# Nanobody variants against a STAS domain-containing protein

The target, a STAS domain-containing protein: MAAIALPENLDLKAAAPLKAALVERRGAAIEIEADKVRRLGGLCLQVLLAGRKAWEQDGQVFSIKGPSEAFVETIRLFGAEGALLSAEFQGAES

The starting nanobody, numbered sequentially rather than by an antibody scheme: DVQLVESGGGLVQAGGSLRLSCAASGFTFDSYTMYWGRQAPGKGREWVSGIYEFSLITAYASSVKGRFTISRDNAKNTLYLQMNNLKPEDTALYYCAKKEGADGPFDYWGQGTQVTVSS

Predicted structure:
Amino acid sequence: MAAIALPENLDLKAAAPLKAALVERRGAAIEIEADKVRRLGGLCLQVLLAGRKAWEQDGQVFSIKGPSEAFVETIRLFGAEGALLSAEFQGAES
Amino acid sequence: DVQLVESGGGLVQAGGSLRLSCAASGFTFDSYTMYWGRQAPGKGREWVSGIYEFSLITAYASSVKGRFTISRDNAKNTLYLQMNNLKPEDTALYYCAKKEGADGPFDYWGQGTQVTVSS
Repeated sequence: MAAIALPENLDLKAAAPLKAALVERRGAAIEIEADKVRRLGGLCLQVLLAGRKAWEQDGQVFSIKGPSEAFVETIRLFGAEGALLSAEFQGAES
Repeated sequence: DVQLVESGGGLVQAGGSLRLSCAASGFTFDSYTMYWGRQAPGKGREWVSGIYEFSLITAYASSVKGRFTISRDNAKNTLYLQMNNLKPEDTALYYCAKKEGADGPFDYWGQGTQVTVSS
């Protein structure tokens, strides 16, 4: 298992590195540390949603840990809170 | 010619700290994801940490999460690993590595710097 630490600003420039980080760690459980995020851009949100879906397809845990207030606020605005923060998506047993 | 030169290793007591450096040359440093790995005596190489191009995102093995911090200074073409609360099991030869992107092979490896943690 590995941890990815998100920076304060997840803007357009962060989308490609974020996708790369997820691709490199695919195949094992992952923790995404979102406690420092001050801005979550829409493209980075789409990358996270795609990542969560990929981990679900693999049957592996995808966990957002310690999401900041700004992170939560953004995902609520886009209706993504259930998709990213639900424990049921994070390595549910068959 | 790509060169990666590690330094900052040494002998330290458990609970102590060290900062490793990796001086890079021969490529456009800020365009590449950089990594730290380690190899303990008699064991295979273990990935430790990565920092993605443009210093936006970092990643850590669970064994070092919360204790180690990777960083880069693109102006100095230097990669760092700050190691805190060191444990005897952290004893290893530490290497930096360069990779072209998320799905490329590791291109180059440094010679390594020895870290020895006494109990």

All structures and binding effects described here are predicted by computation, not measured in a laboratory.

## CDR1 and CDR2 against the target's helix and strand

Binder Y52, in CDR2, rests against target A20, A21 and E24 and hydrogen-bonds to E24. What does Y52E do?

Predicted binding falls sharply, and no reliable complex emerges. Glutamate probably sacrifices the ring's packing while bringing a negative charge near target E24. The starting design is retained.

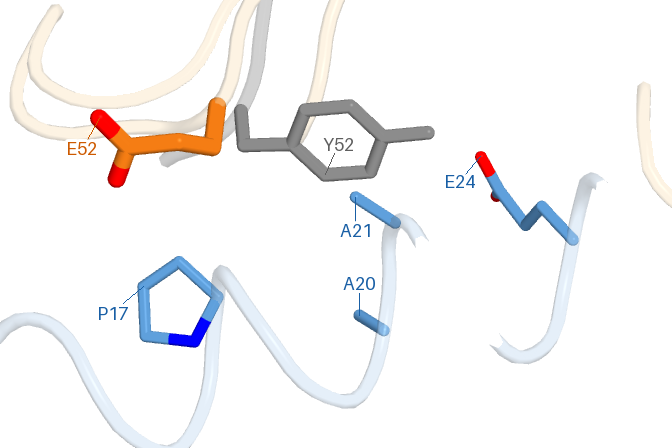
Y52E on the earlier pose, with the old side chain gray, the new orange, and target P17, A20, A21 and E24 blue. In every panel, a dashed line is a polar contact in that particular model; the discussion ignores those that don't recur across predictions.

Binder Y35, in CDR1, also touches and hydrogen-bonds to target E24, while binder T58 pairs its backbone with target A5. How does Y35L/T58A fare?

The calculation strongly disfavors it and leaves its placement uncertain. Leucine lacks the hydrogen-bonding hydroxyl, and alanine suits a strand less well than threonine, so either change could be responsible.

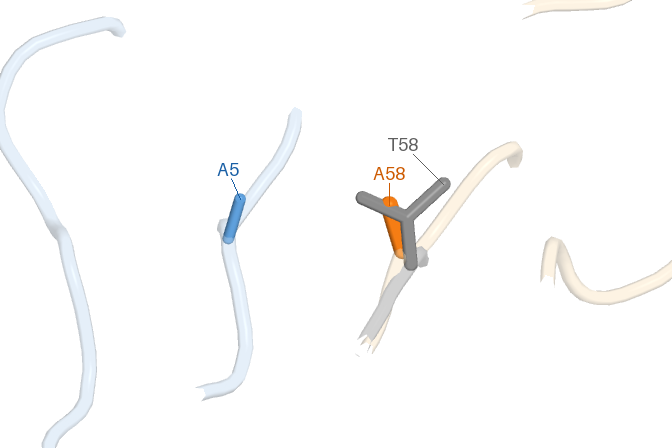
T58A beside target A5.

Binder I57 nestles against target P7, P17 and L18, next to the backbone pairing of binder T58. What follows from I57F/T58S?

The modelled interface deteriorates badly, with no dependable pose. Phenylalanine may overfill this nonpolar patch, or serine may loosen the strand.

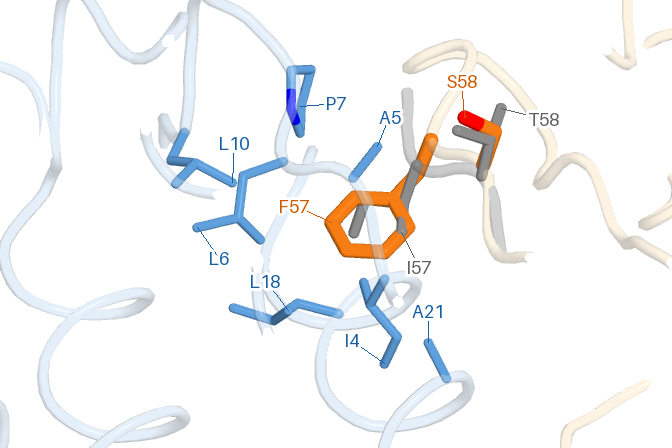
I57F/T58S near target A5, P7, L10 and L18.

Binder L56 leans on target P7, and binder A59 grazes target A3 and I4. What about L56I/A59Y?

This mutant is expected to be a much weaker binder and cannot be placed reliably. Tyrosine may crowd the target strand, although isoleucine's branching could also matter.

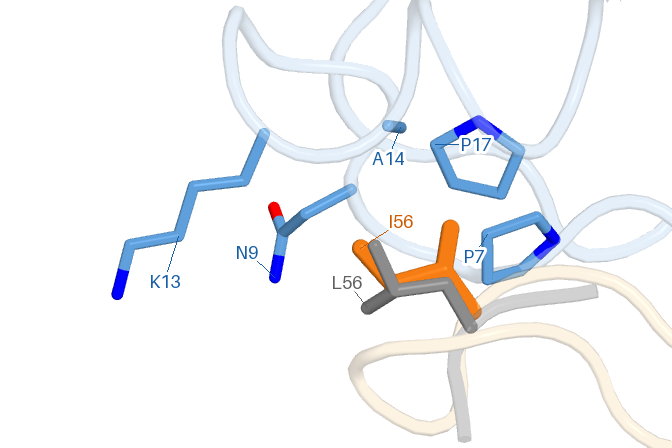
L56I near target P7, K13, A14 and P17.

## The CDR3 loop

Binder G101 makes no lasting contact with the target. What does G101S do?

Predicted binding improves, and G101S is carried forward. Serine has no persistent target partner either, so the contacts do not explain the gain.

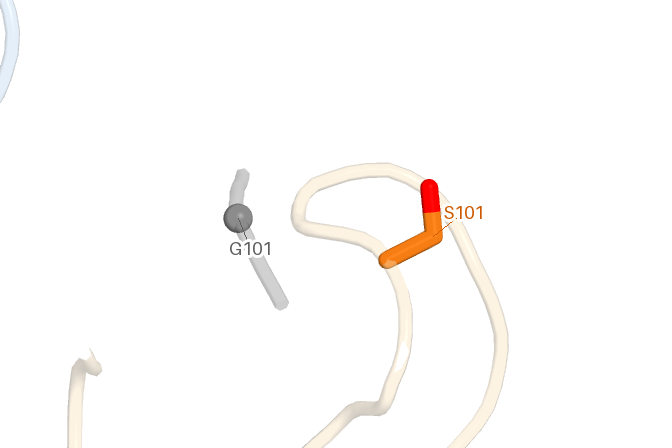
G101S, with the old binder laid onto the new pose and no target residue close enough to draw.

## CDR2 and its neighbors

In the best design so far, binder L56 lies against target K13 and A14, and binder I57 still meets target P7, P17 and L18. How does L56V/I57P compare?

It is heavily disfavored by the calculation, which finds no convincing arrangement. Proline may distort the backbone just before it pairs with the target strand, though valine's share is unknown.

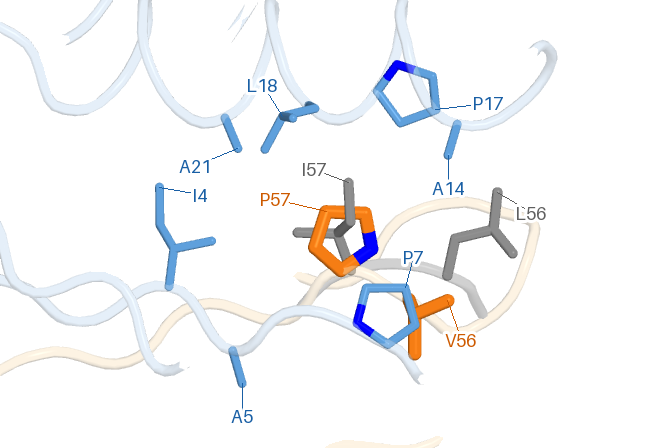
L56V/I57P on the earlier pose, near target P7, A14, P17 and L18.

Binder Y52 hydrogen-bonds to target E24, and binder I57 covers the patch around target L18. What happens with Y52H/I57T?

Predicted binding is greatly reduced, leaving no trustworthy pose. Histidine may fall short of target E24, while threonine brings a hydroxyl into nonpolar surroundings.

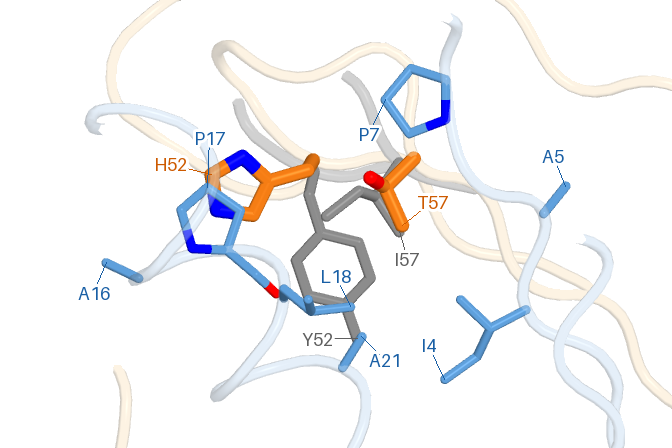
Y52H/I57T on the earlier pose, near target P7, P17, L18 and A21.

Binder A59 only brushes target A3 and I4. What is the effect of A59K?

The modelled interface deteriorates severely, and the binder's position becomes uncertain. Light contact need not mean spare room: a long, charged side chain probably fits poorly beside the paired strands.

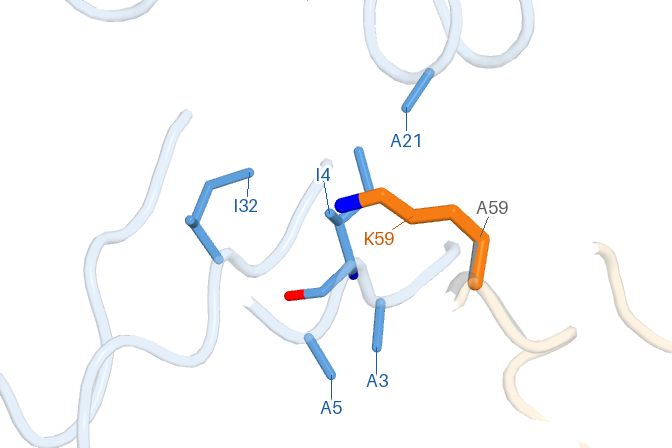
A59K on the earlier pose, near target A3, I4 and A21.

Binder F54 has no regular target partner, while binder L56 touches target K13 and A14. What comes of F54G/L56G?

The calculation favors this mutant, which becomes the best design so far. Binder G54 remains without a steady contact, and G56 just skims target A5 and P7. Reduced bulk or added flexibility may let CDR2 settle more closely, but neither change is tested alone.

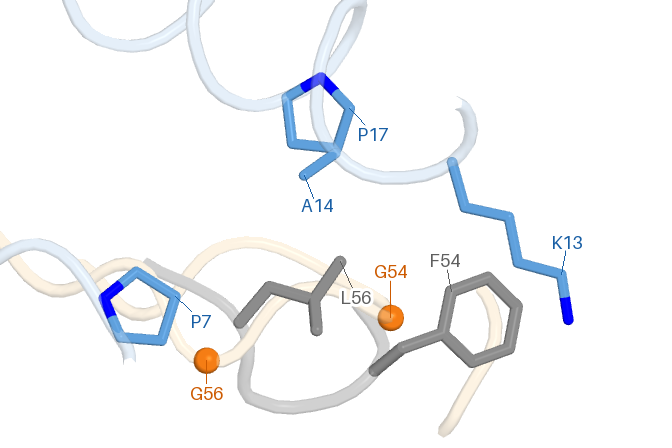
F54G/L56G near target P7, K13, A14 and P17.

Binder Y35 and Y52 each hydrogen-bond to target E24. How does Y35H/Y52D fare?

A far weaker binder is expected, with no reliable complex. Both replacements are shorter, and aspartate probably repels target E24.

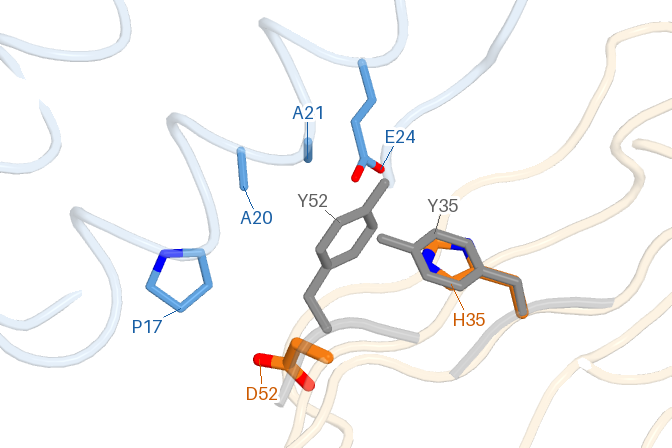
Y35H/Y52D on the earlier pose, near target A20, A21 and E24.

Binder I57 now reaches target L10 as well as P7, P17 and L18, and binder Y52 keeps its bond to target E24. What does Y52F/I57V do?

Predicted binding drops steeply, and the pose is unresolved. The changes remove only a hydroxyl and a methyl group, suggesting that the hydrogen bond, the close nonpolar fit or both are important.

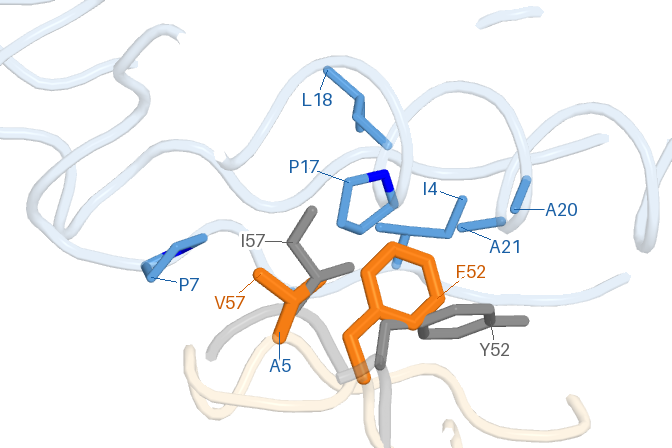
Y52F/I57V on the earlier pose, near target P7, P17, L18 and A21.

Binder S55 now sits against target A14 and P17, and binder A59 against target I4. What about S55R/A59M?

The calculation strongly disfavors the pair and yields no credible placement. Either long side chain could crowd a site where a small one fits.

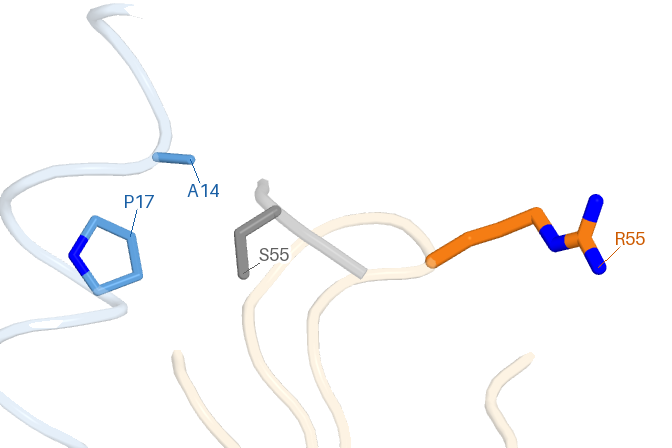
S55R on the earlier pose, beside target A14 and P17.

Binder Y35 hydrogen-bonds to target E24, while binder G56 lightly touches target A5 and P7. What follows from Y35N/G56I?

The modelled interface deteriorates greatly. Binder N35 hardly reaches target E24, and binder I56 takes over target A14 and P17 from binder S55. Binder K65 gains packing with target E33, and binder K99 with target E24, but K99 also approaches the like-charged target R25. The lost hydrogen bond, rearranged packing and repulsion may all contribute.

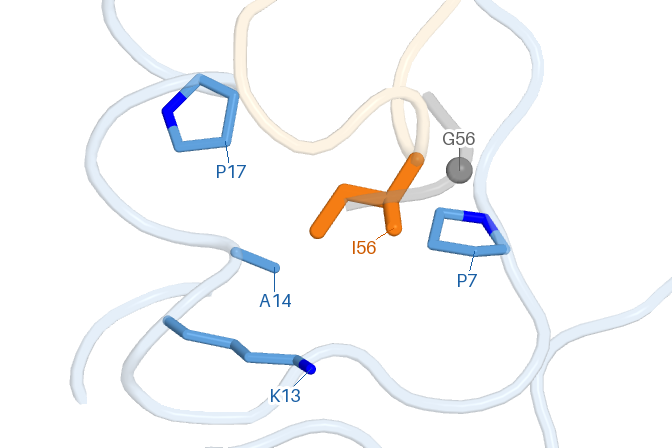
G56I near target P7, K13, A14 and P17.

## The CDR loops around target A20 and E24

Binder F29 and T33, both in CDR1, lack stable target contacts. How does F29I/T33N compare?

It is expected to be a stronger binder, and both changes are kept. Binder I29 still has no steady partner, while N33 grazes target A20 and E24. Binder Y52 gains contact with target P17 and binder A102 with target A20, as binder S55 leaves target A14. The loops may sit better on the helix, though neither change can be credited separately.

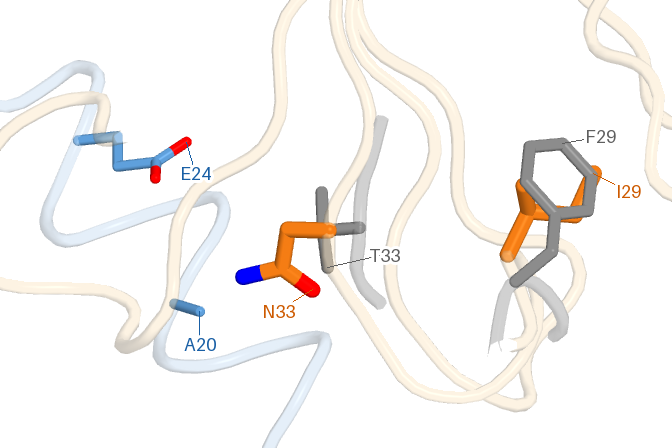
F29I/T33N with target A20 and E24.

Neither Y32 nor S101 of the binder consistently touches the target. What does Y32H/S101R do?

Predicted binding is essentially unchanged, so the best design so far stands. Binder S55 regains target A14, but neither new side chain finds a lasting partner, which may explain the neutral result.

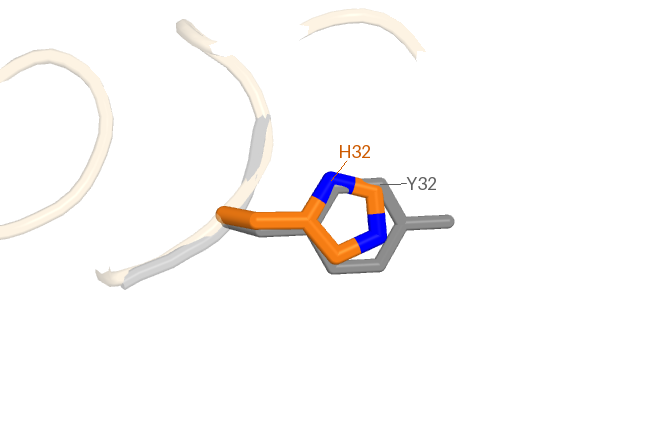
Y32H, with no target residue close enough to draw.

Binder Y52 now spans target P17, A20, A21 and E24, sharing the last as a hydrogen-bond partner with binder Y35. What happens with Y35N/Y52N?

The calculation heavily disfavors it, and no dependable pose remains. Asparagine can hydrogen-bond, but probably lacks the reach and broad packing surface needed here.

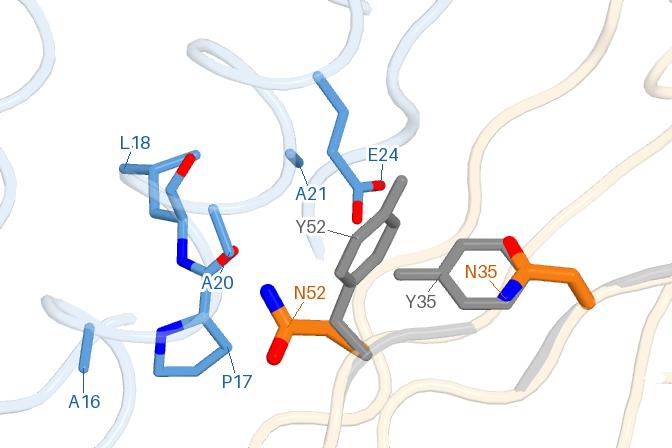
Y35N/Y52N on the earlier pose, near target P17, A20, A21 and E24.

Binder A59 contacts target I4, and binder A102, in CDR3, contacts target A20. What is the effect of A59F/A102F?

Predicted binding is much reduced, without a clear bound arrangement. An aromatic ring at either site may hold the surfaces apart.

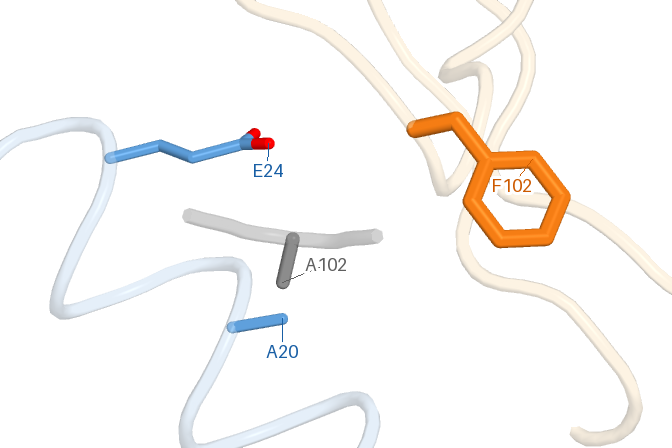
A102F on the earlier pose, beside target A20 and E24.

Binder Y52 lies along the target helix from P17 to E24, and binder A59 meets target I4. How does Y52S/A59L fare?

It is expected to bind far more weakly and has no reliable placement. Serine probably leaves a gap over the helix, while leucine may crowd the strand.

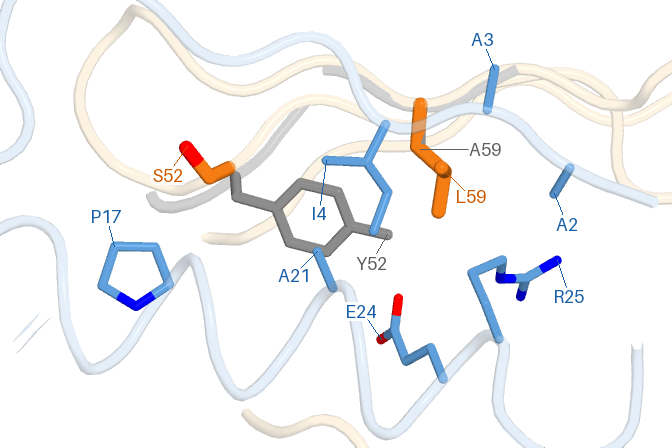
Y52S/A59L on the earlier pose, near target I4, P17, A21 and E24.

## The whole interface

The best design overall carries F29I/T33N/F54G/L56G/G101S. The calculation favors it greatly over the start and models its interface with confidence.

Its sequence: DVQLVESGGGLVQAGGSLRLSCAASGFTIDSYNMYWGRQAPGKGREWVSGIYEGSGITAYASSVKGRFTISRDNAKNTLYLQMNNLKPEDTALYYCAKKESADGPFDYWGQGTQVTVSS

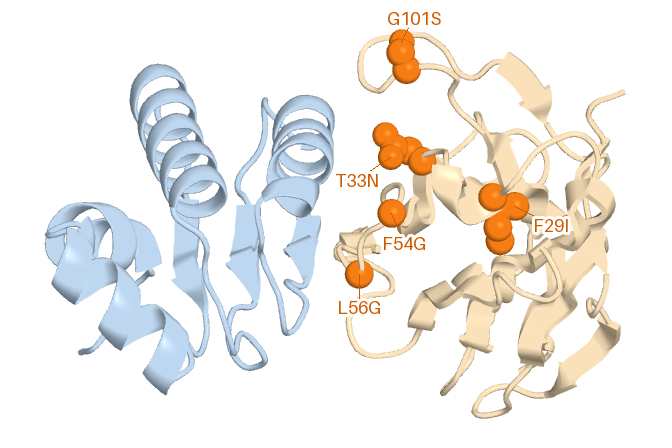
The final complex, with the target pale blue, the binder pale orange and side chains that differ from the start as orange spheres.

The predictions favor a binder that surrounds target E24 with hydrogen bonds from tyrosines at 35 and 52 and a salt bridge from K99. They also favor isoleucine at binder position 57, against the nonpolar patch of target P7, L10, P17 and L18.

Along the target's N-terminal stretch, binder T58, Y60 and S62 pair their backbones with target A5, A3 and M1, respectively, and a small alanine at binder position 59 fits against target I4. In the framework, binder W47 covers target A2 and R25, while binder K65 forms salt bridges with target E31 and E33.

Small residues at binder positions 54 to 56 are favored as a group, and positions with little direct contact are worth varying. The predictions argue against an acidic residue at 52 or bulk at 59. They also disfavor replacing binder Y35 or I57, although that evidence comes only from paired changes.